The target is vertebrate alpha/beta-tubulin-N-acetyltransferase 9: MRLNQNTLLLGKKVVLVPYTSEHVPRYHEWMKSEELQRLTASEPLTLEQEYAMQRSWREDADKCTFIVLDAEKWQAQPGTTEESCMVGDVNLFLTDLEDPTLGEIEVMIAEPSCRGKGLGTEAVLAMLSYGGDPQTDSE

The starting nanobody, numbered sequentially like the target, is: QWQLVESGGGLVQAGGSLRLSCTASGFAIGRVTTGWYRQTAGNEREWVAMIYSRGRTDYADSVKGRFTISRDNAKNTVYLQMNSLKPEDTAVYYCAAFRSRRRGVSWGQGTPVTVSS

Backbone model:
């Protein structure tokens, strides 16, 4: 899996930044929502388990994760935090570590006001350009 | 199907040692972050130790220096060597595999450990 720790991906409407422990509290607040759990078929985690899952995504060879930021908010003011601009995430999971063309993409746009505006599609396209994996499925 | 089966729990005196095993089926243990949690009645599961797919390990402060997580990929098994056991270590110990955000964490059934004073 590519190291993405210092990688920033730009789209027209989104900025993709590496998923770090500083994002976890906001991510966990999203995942308390029963609506999001149903929409993404996700199980709830405790906050400690959310931090552990983030470490798993950072350390495991078969995973690559970016946080999706609203590009307009991120670029509008100096000193804006990534947490305040977070709208979702995009993940690449390799099905077979020896065949990097076999994988899955998962995307979530967690902020209700940001859904239906093409942000998820842009995040997937940016991830596909970064990963070079045109056969990856999305959810 | 991903399955995890713990074994090796039991009753041990304080200061003693115990080795827990967790055998996986349905996936290769070396490709997945796995770890150990423990739980006492009425409390949430408490993280104990983690081994990442690349082999790095991590420990809760309360067990650091006393517990060691390891794995044997040929046997598809992760271990927790517990030394210098204290009564506070009494719990049901669970093996965990960290799948994806959608599938969450896969758990075994648990193996009880009792440390008597």
């Amino acid at each position: 899996m590519r190291l993405n720790q210092n990688t920033l991906l730009l789209g027209k409407k989104v900025v993709l930044v590496p998923y770090t422990s500083e994002h976890v509290p906001r991510y966990h607040e999203w995942m308390k929502s029963e609506e999001l759990q149903r929409l993404t078929a996700s199980e709830p985690l405790t906050l400690e388990q959310e931090y552990a899952m983030q470490r798993s995504w950072r350390e495991d060879a078969d995973k690559c994760t970016f946080i999706v930021l609203d590009a307009e908010k991120w670029q509008a003011q100096p000193g804006t935090t990534e947490e305040s601009c977070m709208v979702g995430d995009v993940n690449l999971f390799l099905t077979d570590l020896e065949d990097p063309t076999l994988g899955e993409i998962e995307v979530m746009i967690a902020e209700p006001s940001c859904r239906g505006k093409g942000l998820g599609t842009e995040a997937v396209l940016a991830m596909l350009s970064y990963g070079g994996d045109p056969q990856t499925d999305s959810e | 199907q991903w399955q995890l089966v713990e074994s090796g729990g039991g009753l041990v005196q304080a200061g003693g040692s115990l080795r827990l095993s967790c055998t996986a089926s349905g996936f290769a243990i070396g490709r997945v972050t796995t770890g150990w949690y423990r739980q006492t009645a009425g409390n949430e599961r408490e993280w104990v130790a983690m081994i990442y797919s690349r082999g790095r390990t991590d420990y809760a402060d309360s067990v650091k220096g006393r517990f060691t997580i390891s794995r044997d990929n040929a046997k598809n098994t992760v271990y927790l060597q517990m030394n210098s056991l204290k009564p506070e270590d009494t719990a049901v110990y669970y093996c965990a595999a960290f799948r994806s955000r959608r599938r969450g964490v896969s758990w075994g059934q648990g193996t009880p450990v009792t440390v008597s004073s």

All structures and binding changes described here are computed predictions, not laboratory measurements.

The first variant has lysine in place of Ser53, a CDR2 residue that hydrogen-bonds to target Asp60 and the backbone of Ala61. The predicted result is impaired binding. No reliable bound arrangement emerges, perhaps because lysine is too long for a site that accommodates serine.

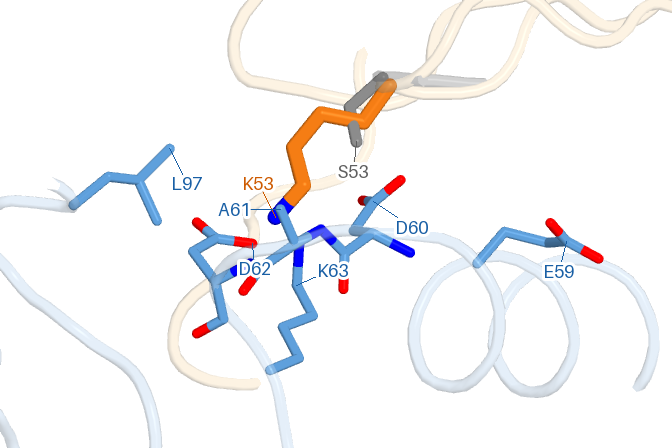
Lysine (orange) in place of Ser53 (gray), overlaid on the parent pose, with target residues in blue, including Glu59, Asp60 and Ala61. These views use one predicted model apiece and draw its polar contacts as dashes; a bond that most other predictions lack is treated as absent in the text.

The next variant combines isoleucine in place of Ser53 with glycine in place of Arg103, a CDR3 residue that grazes target Glu43. In prediction it underperforms the parent sequence, the best design so far, and cannot be placed with confidence. Losing the serine hydroxyl may contribute, but neither replacement is isolated.

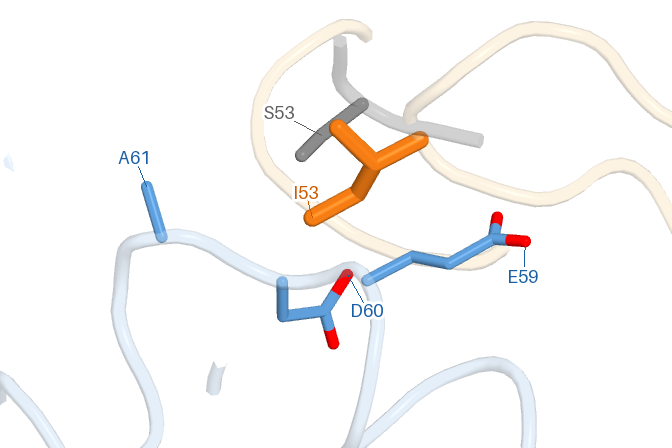
Isoleucine in place of Ser53, with target Glu59, Asp60 and Ala61.

Serine in place of Arg31 in CDR1 is paired with leucine in place of Phe98 in CDR3. The arginine rests against target Leu97, and the phenylalanine against target Ala52 and Met53. The computed effect on binding is unfavorable, and the pose is uncertain. Either smaller side chain could leave target surface uncovered.

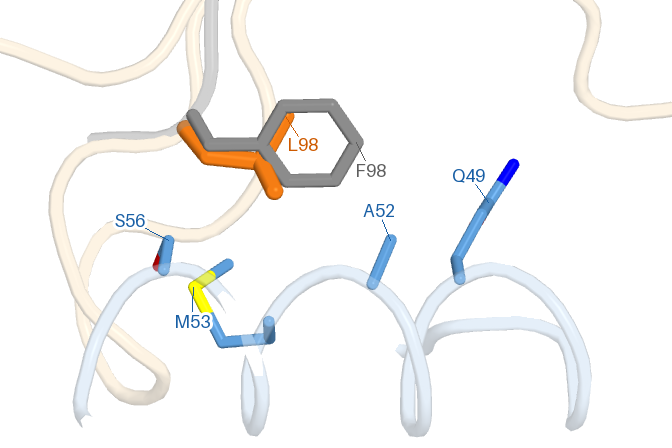
Leucine in place of Phe98, with target Gln49, Ala52, Met53 and Ser56.

Another variant has methionine in place of the hydrogen-bonding Ser53 and tryptophan in place of Asp58, a CDR2 residue that brushes target Arg55. The modelled interaction is undermined, leaving no dependable pose. All three larger residues tried at binder position 53 accompany losses, suggesting limited room, although only lysine is tested alone.

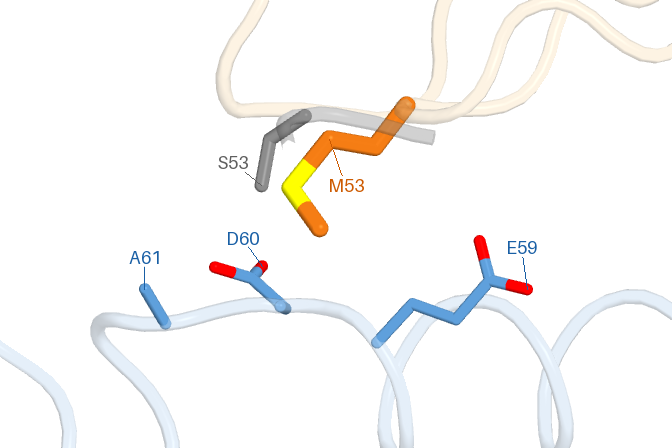
Methionine in place of Ser53, with target Glu59, Asp60 and Ala61.

Aspartate in place of Ser100 alters a CDR3 residue lying against target Phe93. Predicted binding is stronger, and this variant becomes the parent sequence. The binder shifts, and Asp100 makes a backbone hydrogen bond to target Lys63. Binder Thr33 trades a hydrogen bond to target Asp60 for one to Ser56, which binder Tyr52 now also touches, while binder Ser53 and Arg54 each lose a hydrogen bond. Because the new carboxylate sits near the like-charged target Asp60, the gain may reflect this reseating more than charge complementarity.

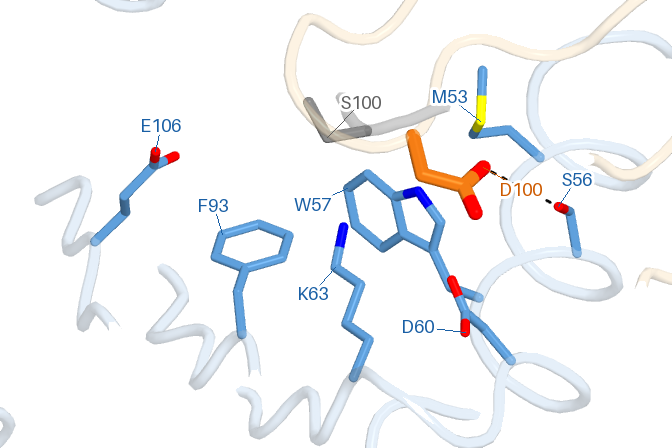
Aspartate in place of Ser100, with target Ser56, Asp60, Lys63 and Phe93.

In CDR2, serine in place of Arg54 comes with asparagine in place of Arg56. Arg54 contacts target Ala61, while Arg56 forms a salt bridge with target Glu59 close to target Arg58. Predicted affinity rises, and both replacements are carried forward. Each new residue hydrogen-bonds to Glu59, although binder Met50 loses contact with target Ala52. The short, neutral pair plausibly satisfies the glutamate without repelling the neighboring arginine.

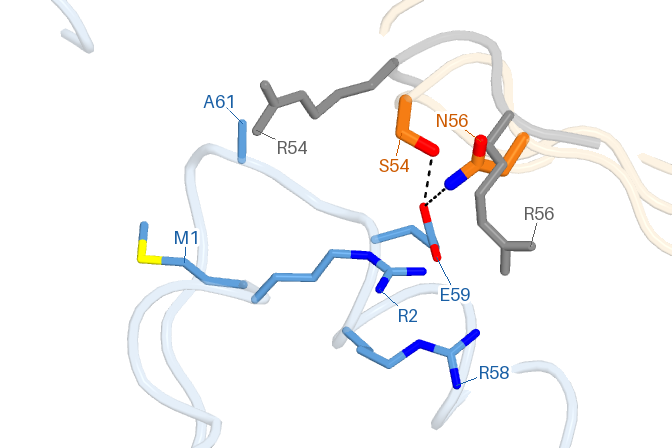
Serine in place of Arg54 and asparagine in place of Arg56, with target Arg58, Glu59 and Ala61.

Threonine in place of Arg102 shortens a CDR3 side chain that leans on target Ala41. The prediction shows little change, and the parent sequence is kept. Threonine only skims target Ala41, Ser42 and Glu43, so the arginine's contact with this loop seems to contribute little.

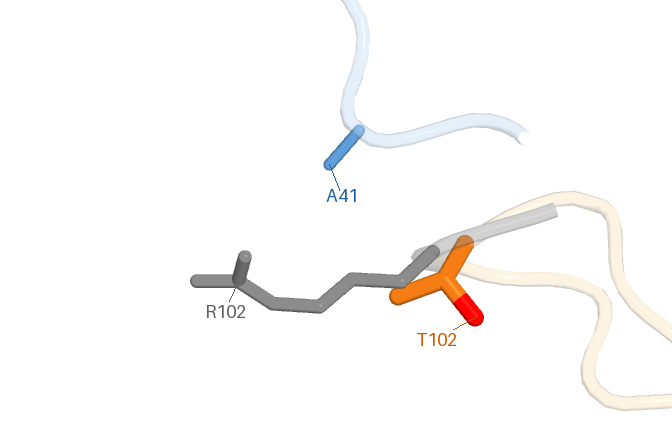
Threonine in place of Arg102, with target Ala41.

Tyrosine in place of Thr33 in CDR1 is combined with glutamine in place of Tyr52 in CDR2. Thr33 hydrogen-bonds to target Ser56, while Tyr52 hydrogen-bonds to target Arg55 and lies across that residue, Ser56 and Glu59. The variant is predicted to underperform the parent sequence by a wide margin and has no well-defined pose. Crowding at the first site or loss of the ring at the second could be responsible.

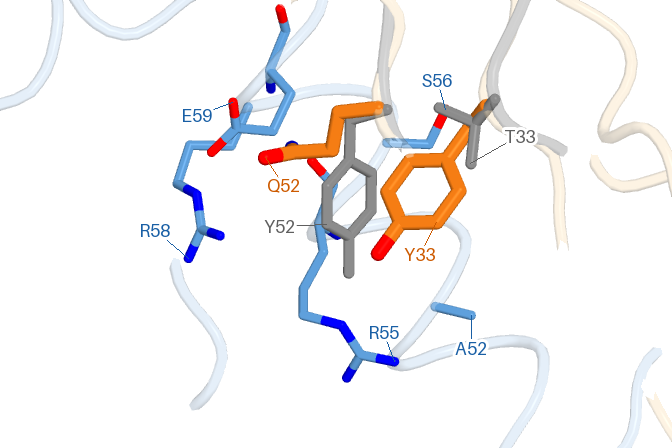
Tyrosine in place of Thr33 and glutamine in place of Tyr52, overlaid on the parent pose, with target Arg55, Ser56 and Glu59.

Isoleucine in place of Thr33, made alone, changes the same partner of target Ser56. The computed effect on binding is strongly unfavorable. Isoleucine touches target Ala52 and Ser56, but its side chain cannot hydrogen-bond. The binder shifts, separating its Tyr52 from target Glu59 and its Arg99 from target Glu43. As both residues are beta-branched, threonine's hydroxyl and smaller size are the likely advantages.

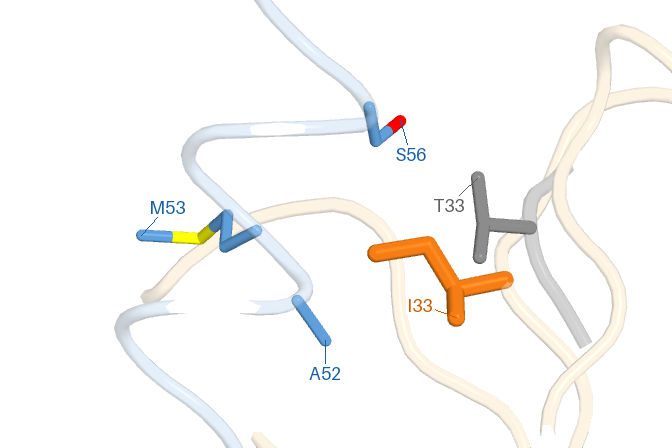
Isoleucine in place of Thr33, with target Ala52, Met53 and Ser56.

Isoleucine in place of Thr33 is then joined by lysine in place of Arg101, a CDR3 residue that contacts target Phe93 and forms salt bridges with Glu104 and Glu106. The modelled interaction is severely undermined, with no trustworthy pose. Isoleucine alone causes a large loss, so little can be inferred about lysine.

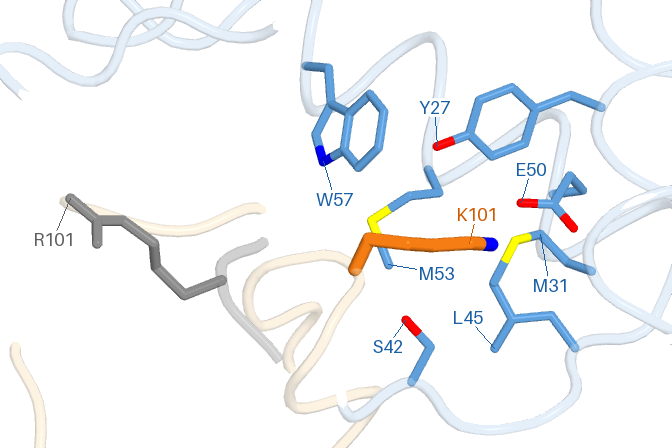
Lysine in place of Arg101, overlaid on the parent pose, with target Tyr27, Met31, Glu50 and Trp57.

Asparagine in place of Arg101 changes only the residue facing target Phe93 and those two glutamates. Predicted binding is about the same, and the parent sequence stays. Asparagine keeps the Phe93 contact without the salt bridges, while binder Asp100 gains a backbone hydrogen bond to target Trp57 and is no longer close to target Asp62. The salt bridges appear either dispensable or offset by these adjustments.

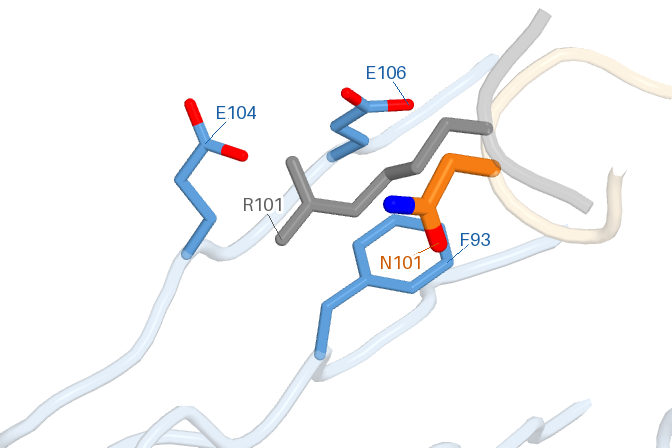
Asparagine in place of Arg101, with target Phe93, Glu104 and Glu106.

Histidine in place of Arg99 alters a CDR3 residue that is salt-bridged to target Glu43. Predicted affinity falls sharply. Histidine instead makes a backbone hydrogen bond to target Trp57, and the binder moves: its Thr33 and Ser53 regain hydrogen bonds to target Asp60, while its Ser54 and Asn56 lose theirs to target Glu59. This rearrangement may matter more than the missing salt bridge.

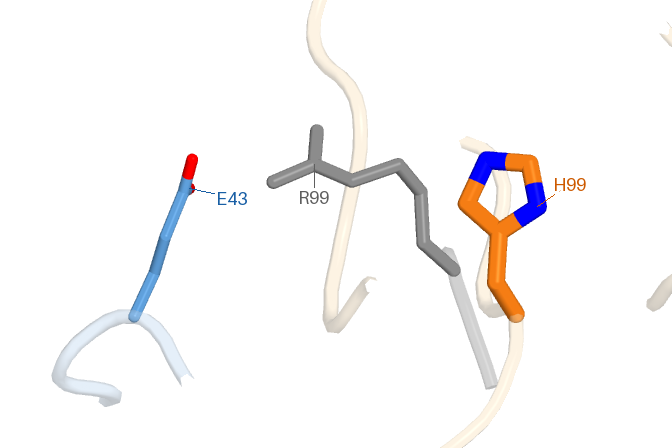
Histidine in place of Arg99, with target Glu43.

The next variant has histidine in place of both Ser54, which hydrogen-bonds to target Glu59, and Val105, a CDR3 residue in slight contact with target Glu43 and Leu45. A large impairment is predicted. The binder's placement is unresolved, so contacts cannot explain the loss, though a ring may fit poorly beside Glu59.

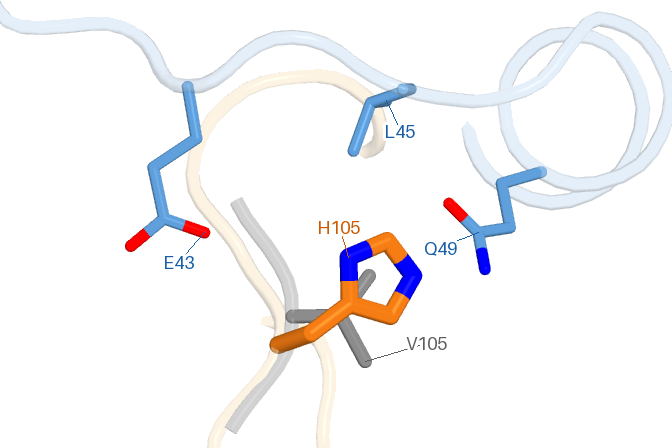
Histidine in place of Val105, overlaid on the parent pose, with target Glu43, Leu45 and Gln49.

Arginine in place of Ser54 and histidine in place of Asn56 change two hydrogen-bond partners of target Glu59. In prediction, this variant underperforms the parent sequence. Arginine returns to target Ala61, and histidine finds no lasting contact. Losing both bonds to Glu59 is the likely cost, despite a new contact between binder Arg103 and target Tyr27.

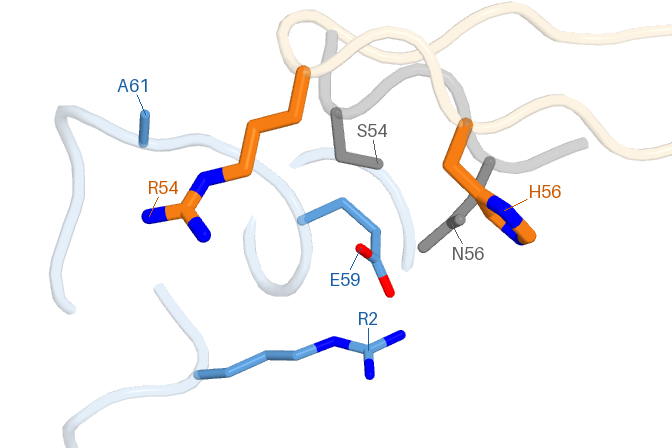
Arginine in place of Ser54 and histidine in place of Asn56, with target Arg2, Glu59 and Ala61.

Methionine in place of Arg101 revisits the partner of target Phe93, Glu104 and Glu106. The computed effect on binding is highly unfavorable. Methionine lies against Phe93 and Glu104 without salt bridges, although binder Asp100 gains one to target Lys63. Since neutral asparagine is tolerated, the problem may be a nonpolar side chain beside carboxylates rather than lost charge alone.

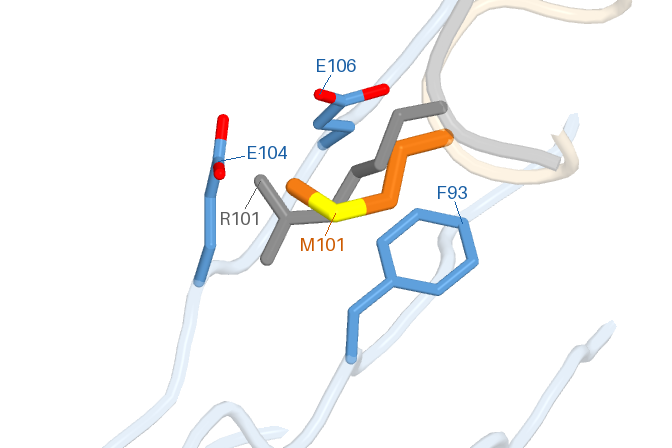
Methionine in place of Arg101, with target Phe93, Glu104 and Glu106.

Valine in place of Thr33 and arginine in place of Ser54 alter residues that hydrogen-bond to target Ser56 and Glu59, respectively. The modelled interaction is greatly undermined, and no clear pose results. Valine is about the size of threonine, so a need for the hydroxyl would fit, but the arginine could also account for the loss.

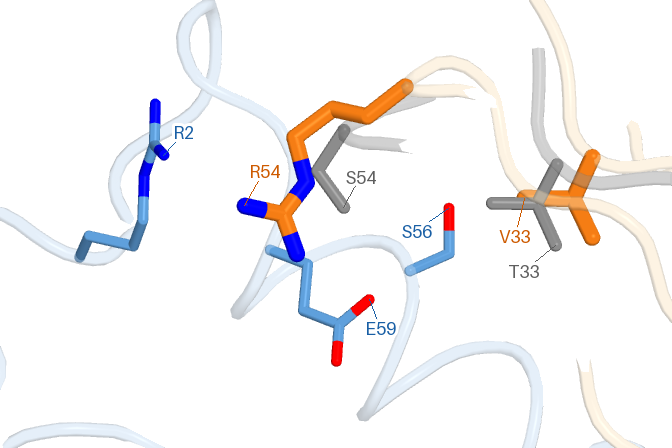
Valine in place of Thr33 and arginine in place of Ser54, with target Arg2, Ser56 and Glu59.

Serine in place of Gly104 is paired with isoleucine in place of Val105. Both original CDR3 residues lightly touch target Glu43 and Leu45, and the glycine also grazes target Met53. Predicted binding is much stronger, and both replacements are kept. Ser104 settles against target Glu43, and Ile105 against target Leu45 and Gln49. Binder Met50 regains target Ala52, and binder Phe98 and Asp100 engage target Ser56, while the salt bridge from binder Arg99 disappears. The slightly larger pair probably fills a loose edge of the interface, though their contributions cannot be separated.

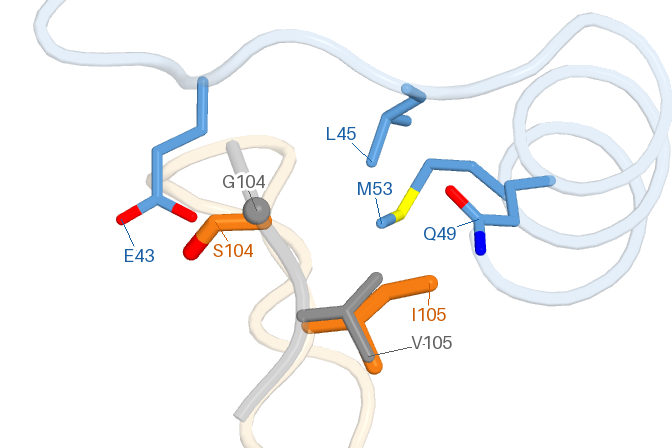
Serine in place of Gly104 and isoleucine in place of Val105, with target Glu43, Leu45, Gln49 and Met53.

This variant is the best overall and is predicted to bind far better than the starting nanobody. It carries the new residues Ser54, Asn56, Asp100, Ser104 and Ile105: QWQLVESGGGLVQAGGSLRLSCTASGFAIGRVTTGWYRQTAGNEREWVAMIYSSGNTDYADSVKGRFTISRDNAKNTVYLQMNSLKPEDTAVYYCAAFRDRRRSISWGQGTPVTVSS

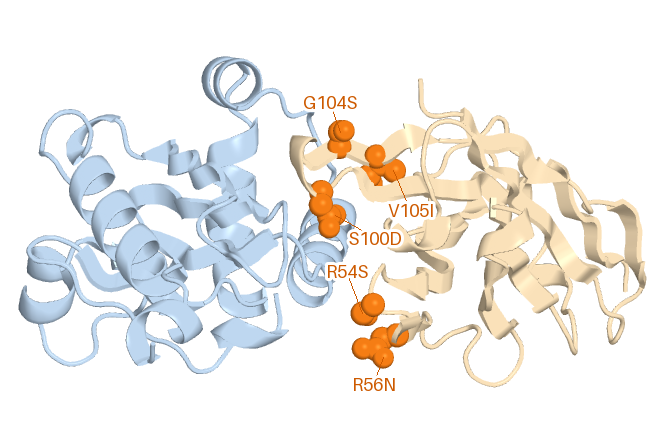
The final complex, with the target in pale blue, the binder in pale orange and side chains that differ from the start as orange spheres.

The predictions favor a binder that covers the target helix from Glu48 to Glu59 with both packing and hydrogen bonds. Binder Tyr37, Trp47, Met50, Tyr52 and Phe98 supply the largely aromatic packing, although none is varied alone. Small polar side chains supply key hydrogen bonds: Thr33 to target Ser56, and Ser53, Ser54 and Asn56 to target Glu59. In CDR3, the predictions favor aspartate at 100, a polar residue such as arginine or asparagine at 101, and serine with isoleucine at 104 and 105. Binder Arg103 also contacts target Met31, Leu45 and Trp57 and forms a salt bridge with target Glu50, while binder position 102 accepts either arginine or threonine.

The predictions disfavor isoleucine at binder position 33, lysine at 53, histidine at 99 and methionine at 101. Combined replacements add weaker evidence against other substitutes for Thr33 and against bulky side chains at 53, 54 and 56.